The binder, an antibody Fv, covers a mixed surface on a glutaredoxin domain-containing protein: a strand and its neighbouring loop, a helix bearing several aspartates, and a tail of interspersed hydrophobic and acidic residues.

Target: MKAVVYSKDACPFCVKAINLLNEKNADIEIIKIGVDISKEDMVARIQEQAGVEVQTVPQIFLDEVYIGGFTDLDAYFDKEGALSIDLSDMTL

Starting design: VH: EVQLVQSGAEVKKPGASVKVSCKASGYTFTRYAIHWVRQAPGQGLEWIGGISLKYDATIYRRKFQGRVTMTADTSTSTVYMELSSLRSEDTAVYYCARADLNYFDYWGQGTLVTVSS VL: DVQVTQSPSSLSASVGDRVTITCRSSQSQNYGYFGDRFSWYLHKPGKAPQLLIYEASNRASGVPDRFSGSGSGTDFTLTISSLQPEDFATYYCMQVGEISATFGQGTKVEIK

A model of the two together, with the target as the first chain:
Amino acid sequence: MKAVVYSKDACPFCVKAINLLNEKNADIEIIKIGVDISKEDMVARIQEQAGVEVQTVPQIFLDEVYIGGFTDLDAYFDKEGALSIDLSDMTL
Amino acid sequence: EVQLVQSGAEVKKPGASVKVSCKASGYTFTRYAIHWVRQAPGQGLEWIGGISLKYDATIYRRKFQGRVTMTADTSTSTVYMELSSLRSEDTAVYYCARADLNYFDYWGQGTLVTVSS
Amino acid sequence: DVQVTQSPSSLSASVGDRVTITCRSSQSQNYGYFGDRFSWYLHKPGKAPQLLIYEASNRASGVPDRFSGSGSGTDFTLTISSLQPEDFATYYCMQVGEISATFGQGTKVEIK
């Protein structure tokens, strides 16, 4: 399972997402805002790939399927789980 | 079997604060977020914010940031919403609701908060 | 913020009529794996709101099959196929974004 994670420094939910993906033995590609891509380019790329206008990090794809942020990723693996409205880190 | 039971009606003066409680039962309290939605007289539904117990995190609608605080007490399965610096336009019925994924499946009975001089 | 435009604001109809309510979101609500983040609620005076439709088209438990949701992306429709006396209520759509939720302004359905 290949994961693409859009991330930034000082992002607790980004750390949680990467840790969860490591527990699942995913092949993780991390794309870092301000290092690998600008905020504006991330937003444009995800809009093109998934049709979603995003405002937060992390942003996660699994095998090219858009999942969302960390709470969405956690829900993806916890099929019984009740979800909150997305509480991932807010600022890009 | 899922129930959300809210505290009773409140009458407050402008500038005061109100704290509304929402007691949950019939499900694993810490697995679901609780959100708050209000309806002012003659108006539609307005989302205020929510608290995730699983992730120990809150989110507030921007217009309420700085005036709203949401807390929980897991020993009593109760969520609280406190709204400060009350104004007359804060007069509304306040609902708590359980979030399942991206929708509100169970709602409390509502709490009328009246702000008047 | 995401804008949600709900129409009509009110309508009057007779028992047995087909009623259609629409919502448009300023941003696509299709969120990949989890589908459309869009739901419909019924609200009667003096009662709590009640979930009718989740993920655009799924009926909540206990909701009669005369209620159906359709649409995807930005345009969503609630249909009541044969209006009943107990369907007098205000109906709200709701979208969920990453950092907020937004209700439509509501549609008041009055039965003649």

All structures and outcomes here come from computational prediction, and none has been checked by experiment. Binder residues carry the prefix H: (heavy) or L: (light) and are numbered sequentially along each chain, while target residues have no prefix.

Design 1 combines L:Y33->G and L:E98->P. The tyrosine pairs its backbone with Y66, lies against I67 and Y76, and hydrogen-bonds to K79; the glutamate hydrogen-bonds to T56, Q59 and the Q55 backbone. The pair is predicted to weaken binding greatly, so the start remains the running best. No reliable pose emerges, plausibly because neither glycine nor proline can replace those side-chain contacts.

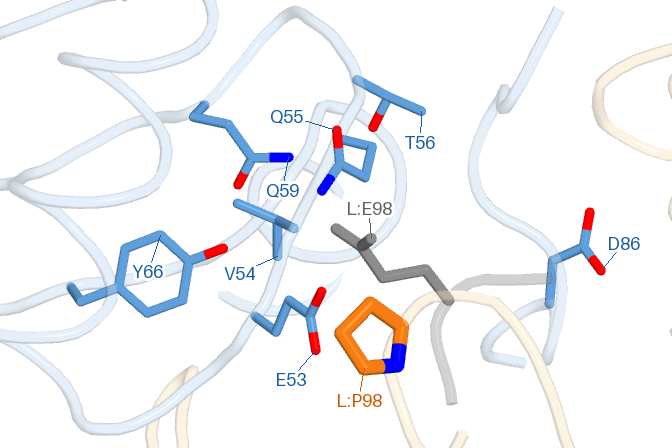
L:E98->P beside Q55, T56 and Q59, with the old side chain gray, the new one orange and target residues blue. Only one of the repeated predictions is pictured each time, with dashes for its possible hydrogen bonds; the text follows the consensus of the predictions, so the two can differ.

Design 2 makes H:Y55->F and H:A57->I in CDR-H2. The tyrosine rests on F70, T71 and D74 and hydrogen-bonds to D74, while the alanine grazes L87. Predicted binding is essentially unchanged, and neither swap is kept. Phenylalanine retains the packing without the hydrogen bond, and isoleucine reaches F13 and L87, so a small loss and gain may cancel.

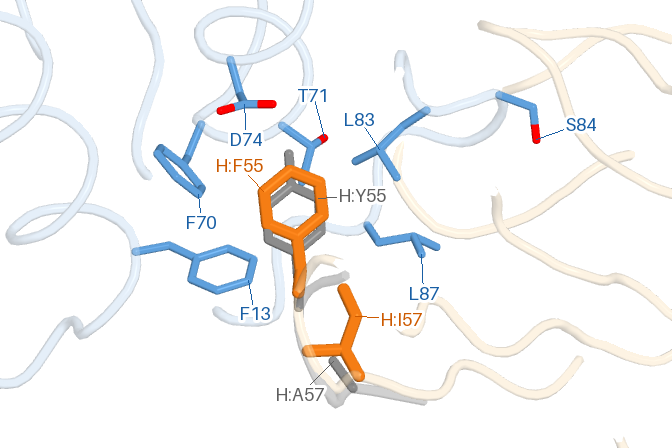
H:Y55->F and H:A57->I among F13, F70, T71, D74 and L87.

In design 3, H:H35->V replaces a histidine lying against I85, and H:A57->D revisits the alanine near L87. It scores below the running best. Aspartate contacts L87 and hydrogen-bonds to S88, but valine has no lasting hold on the target. Uncovering I85 may cost more than the new polar contacts return.

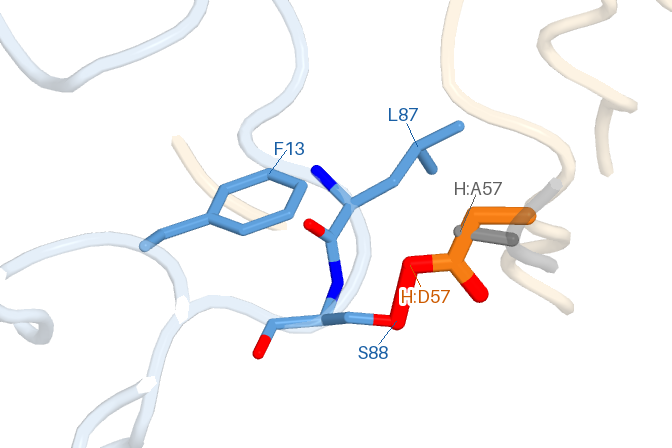
H:A57->D with F13, L87 and S88.

Design 4 pairs L:S28->L with L:F34->V in CDR-L1. The serine only brushes G51, whereas the phenylalanine sits on the helix at D72, A75 and Y76. The modelled interface deteriorates sharply, and the binder cannot be placed with confidence. Loss of the ring is the likelier cause, although the swaps are not tested separately.

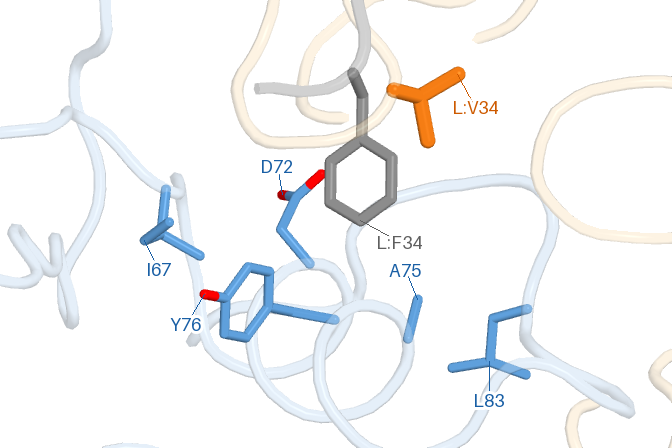
L:F34->V facing D72, A75 and Y76.

Design 5 exchanges the same helix-facing ring through L:F34->T and adds L:V96->K at a residue marginally touching I85. It comes out behind in the prediction. Threonine merely skims I67 and D72, lysine finds no steady partner, and L:Y33 loses its backbone bond to Y66. This suggests that the ring also helps position its loop.

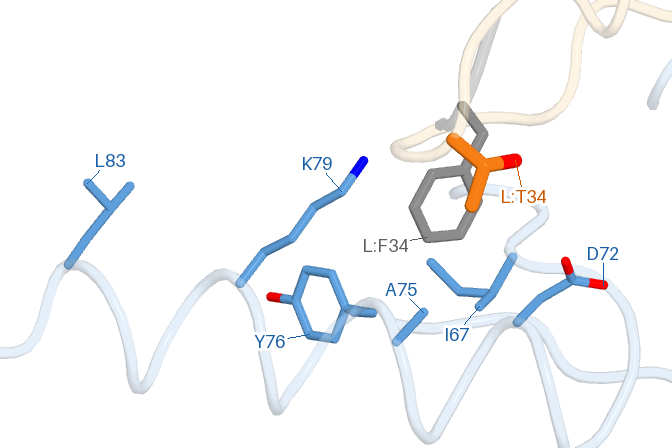
L:F34->T near I67, D72, A75 and Y76.

Design 6 introduces L:Y33->E, at the tyrosine covering I67 and Y76, and L:G97->M, at a glycine just within reach of I85. It scores far below the running best. Without a dependable pose the reason is conjecture: a carboxylate may suit that hydrophobic patch poorly, or methionine may lack room.

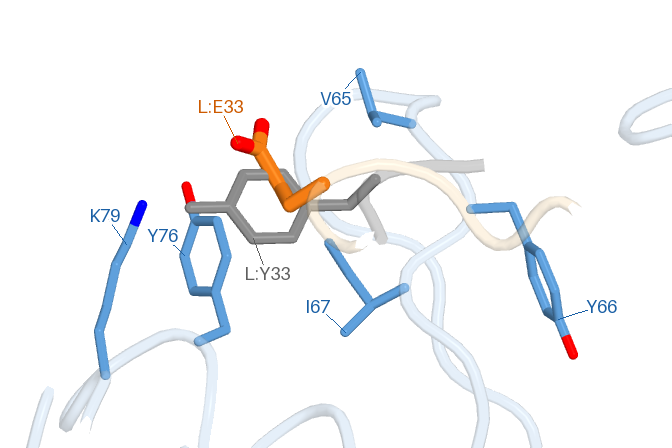
L:Y33->E alongside Y66, I67, Y76 and K79.

Design 7 carries H:Y55->K and L:R37->K. The tyrosine spans F70, T71 and D74, and the arginine lightly contacts D72 and D86. Together the swaps are predicted to impair binding severely, and no credible complex results. Both sites are near aspartates, so complementary charge alone seems unable to replace the ring's packing or the arginine's reach.

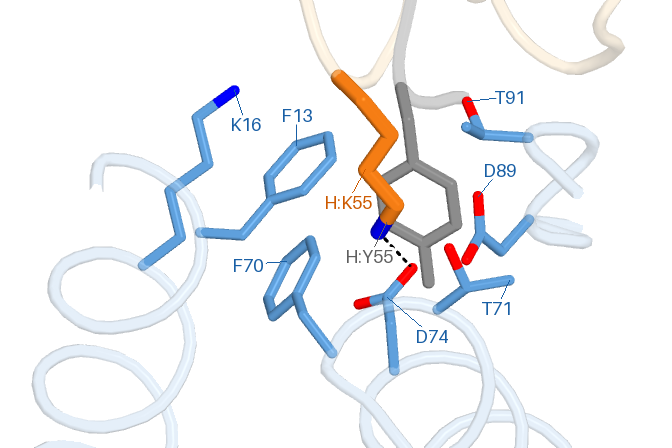
H:Y55->K amid K16, F70, T71 and D74.

Design 8 tries H:I59->L and L:E98->Q. The isoleucine touches L87; the glutamate bonds to Q55, T56 and Q59 but lies near the negative charge of D86. The modelled interface improves, making this the running best. Leucine still meets L87. Glutamine keeps the bonds to Q59 and the Q55 backbone and trades T56 for Y66. Removing charge repulsion while preserving hydrogen bonds is a likely explanation, though the leucine may contribute.

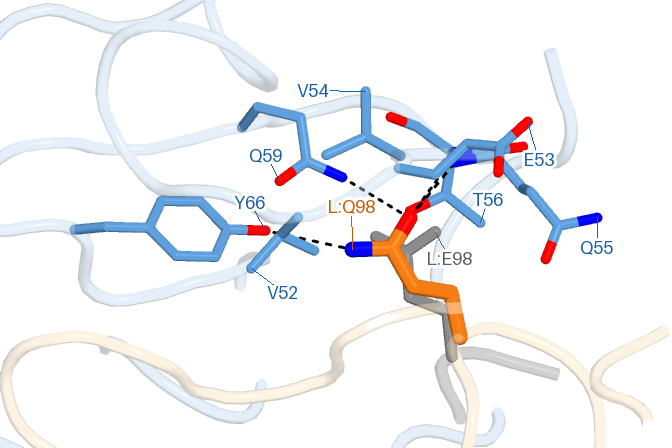
L:E98->Q surrounded by V54, Q55, T56, Q59 and Y66.

Design 9 applies H:R31->K and L:Q98->S. The arginine forms a salt bridge with D78 and leans on A82, and the glutamine links Q55, Q59 and Y66. The design falls far behind in the prediction. Lysine pairs with E80 instead, and serine makes only glancing contacts. Serine is also uncharged, so L:98 probably needs length as well as neutrality, but the shifted salt bridge could share the blame.

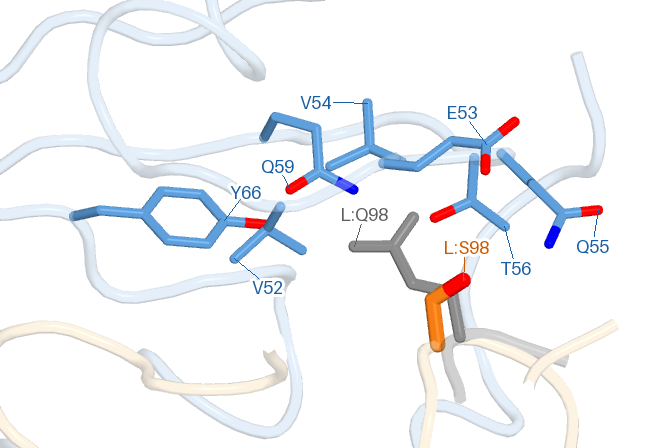
L:Q98->S with V54, Q55, Q59 and Y66.

Design 10 brings H:A33->T and H:L101->F to the tail, where the alanine grazes S84 and the leucine sits loosely by L83, S84 and I85. It scores about level with the running best and is set aside. Threonine adds no contact. Phenylalanine settles against L83, with backbone bonds to L83 and I85, and the contacts do not explain why this brings no gain.

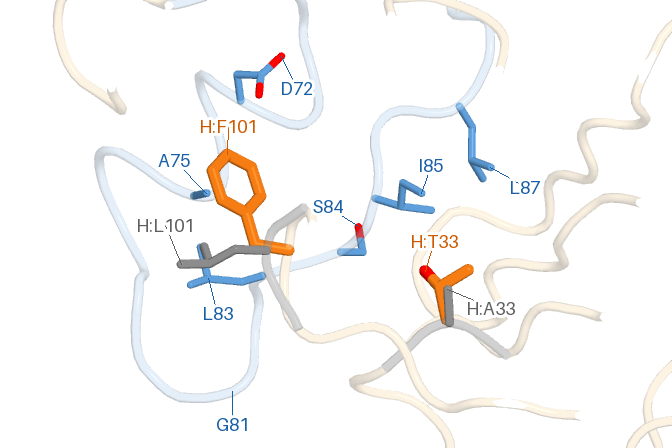
H:L101->F and H:A33->T near L83, S84 and I85.

Design 11 joins L:Y33->G, at the ring over I67 and Y76, with L:Q98->S, at the amide bonded to Q55, Q59 and Y66. The combination is predicted to weaken binding. Glycine loses steady contact, serine only brushes E53 and V54, and L:F34 slips off D72. A new salt bridge from L:R37 to D72 apparently cannot compensate.

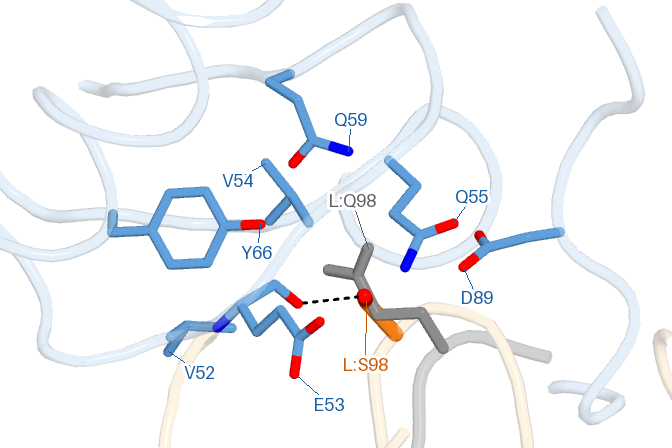
L:Q98->S beside E53, V54, Q59 and Y66.

Design 12 tests H:L101->H, at the leucine loosely facing the tail, and L:R37->L, at an arginine that bridges to D86 in the running best. The modelled interface deteriorates. Histidine reaches A75 and hydrogen-bonds to D72 and, through its backbone, to I85. However, the new leucine holds nothing on the target and L:Y31 leaves V52. The lost salt bridge may outweigh what histidine adds.

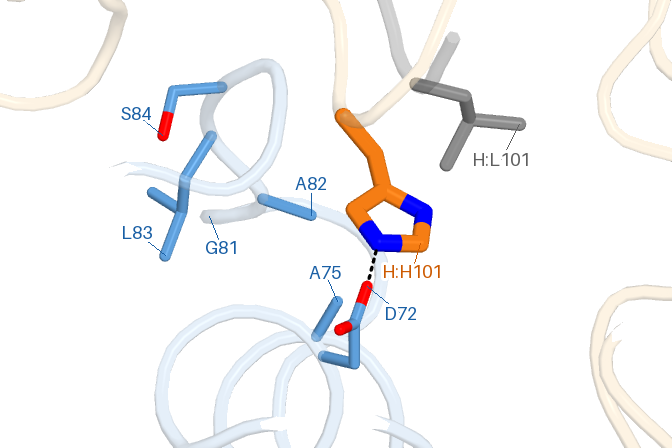
H:L101->H among D72, A75 and L83.

Design 13 combines H:L101->Y with L:Q29->F. Both old residues make faint contacts, the leucine with L83 to I85 and the glutamine with V52 and E53. The swaps are predicted to strengthen binding, and both are carried forward. Tyrosine fits against D72, A75 and L83, hydrogen-bonds to D72 and pairs its backbone with I85. Phenylalanine covers V52, and L:R37 gains a salt bridge to D72. Each ring seems to fill underused space, but their shares cannot be separated.

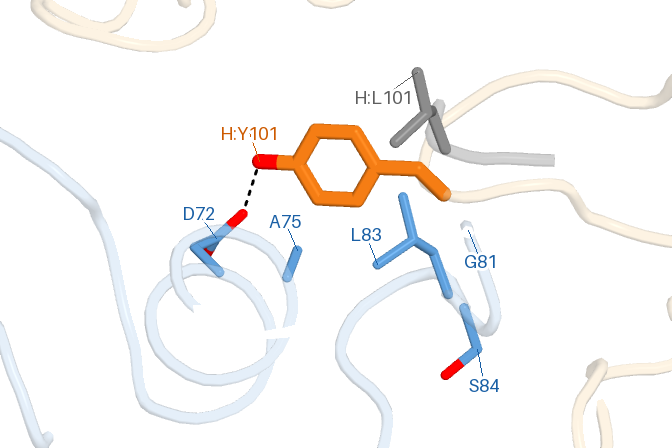
H:L101->Y with D72, A75, L83 and S84.

Design 14 makes H:R31->M, at the arginine paired with D78, and L:F34->H, at the ring on D72, A75 and Y76. It scores below the running best. Histidine preserves the packing and bonds to the D72 backbone, while methionine only skims E80 to A82 and H:S52 leaves L87. The missing salt bridge is a likely cost, though a more polar ring might also matter.

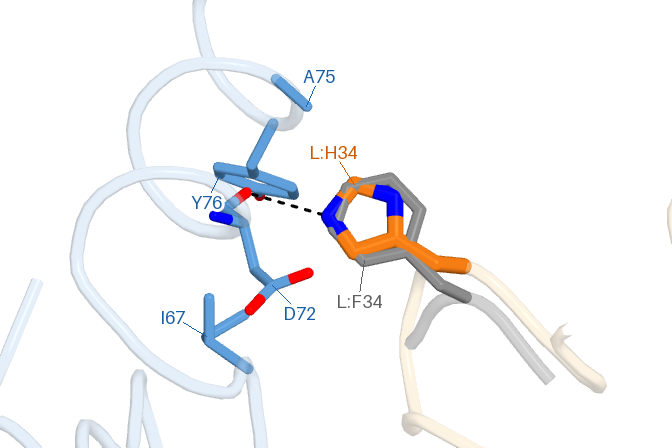
L:F34->H facing I67, D72, A75 and Y76.

Design 15 pairs H:S52->Y with H:N102->V. The serine lies against L87, and the asparagine has slight contact with I85. The design comes out ahead in the prediction and becomes the running best. Tyrosine spans T71, L83 and L87, while valine stays peripheral at S84 and I85. H:R31 gives up A82, and H:Y101 loses its L83 packing and I85 backbone bond. A ring joining helix and tail plausibly outweighs those losses, although valine may help too.

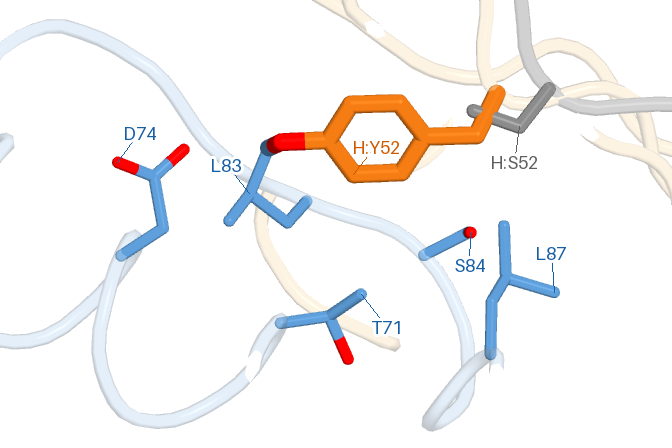
H:S52->Y near T71, L83 and L87.

Design 15 is the best overall and is predicted to bind far better than the start. It carries H:S52->Y, H:I59->L, H:L101->Y, H:N102->V, L:Q29->F and L:E98->Q.

Final design: VH: EVQLVQSGAEVKKPGASVKVSCKASGYTFTRYAIHWVRQAPGQGLEWIGGIYLKYDATLYRRKFQGRVTMTADTSTSTVYMELSSLRSEDTAVYYCARADYVYFDYWGQGTLVTVSS VL: DVQVTQSPSSLSASVGDRVTITCRSSQSFNYGYFGDRFSWYLHKPGKAPQLLIYEASNRASGVPDRFSGSGSGTDFTLTISSLQPEDFATYYCMQVGQISATFGQGTKVEIK

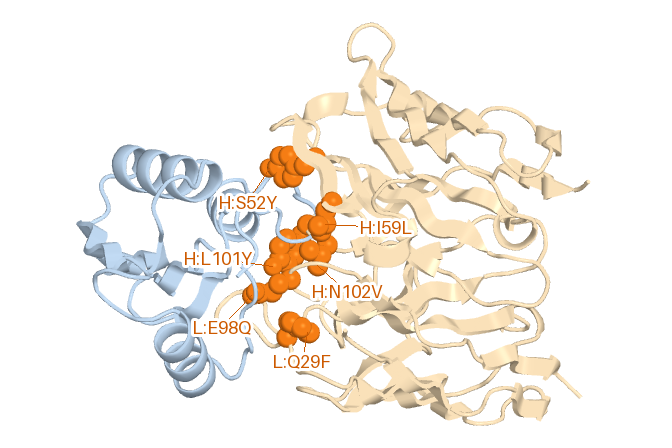
The whole final complex, with the target pale blue, the binder pale orange and side chains that differ from the start as orange spheres.

Against this target, the predictions favor aromatic packing flanked by positive charge, with the caveat that every swap is judged as part of a pair. On the light chain, that means rings at L:29 and L:31 over V52, tyrosine at L:33 along Y66 and I67, and phenylalanine at L:34 on the helix. L:98 is best served by a neutral amide long enough to reach Q55, Q59 and Y66.

On the heavy chain, they favor tyrosines at H:52 and H:101, which meet the helix at T71 and D72, and a ring at H:55 over F70, while H:H35 and H:L59 cover the tail's I85 and L87. H:R31, H:K54 and L:R37 supply partners for the acidic D72, D74, D78 and E80. The predictions argue against trading the interface rings for small or charged side chains, shortening L:98 or leaving it acidic near D86, and replacing either arginine, even with lysine.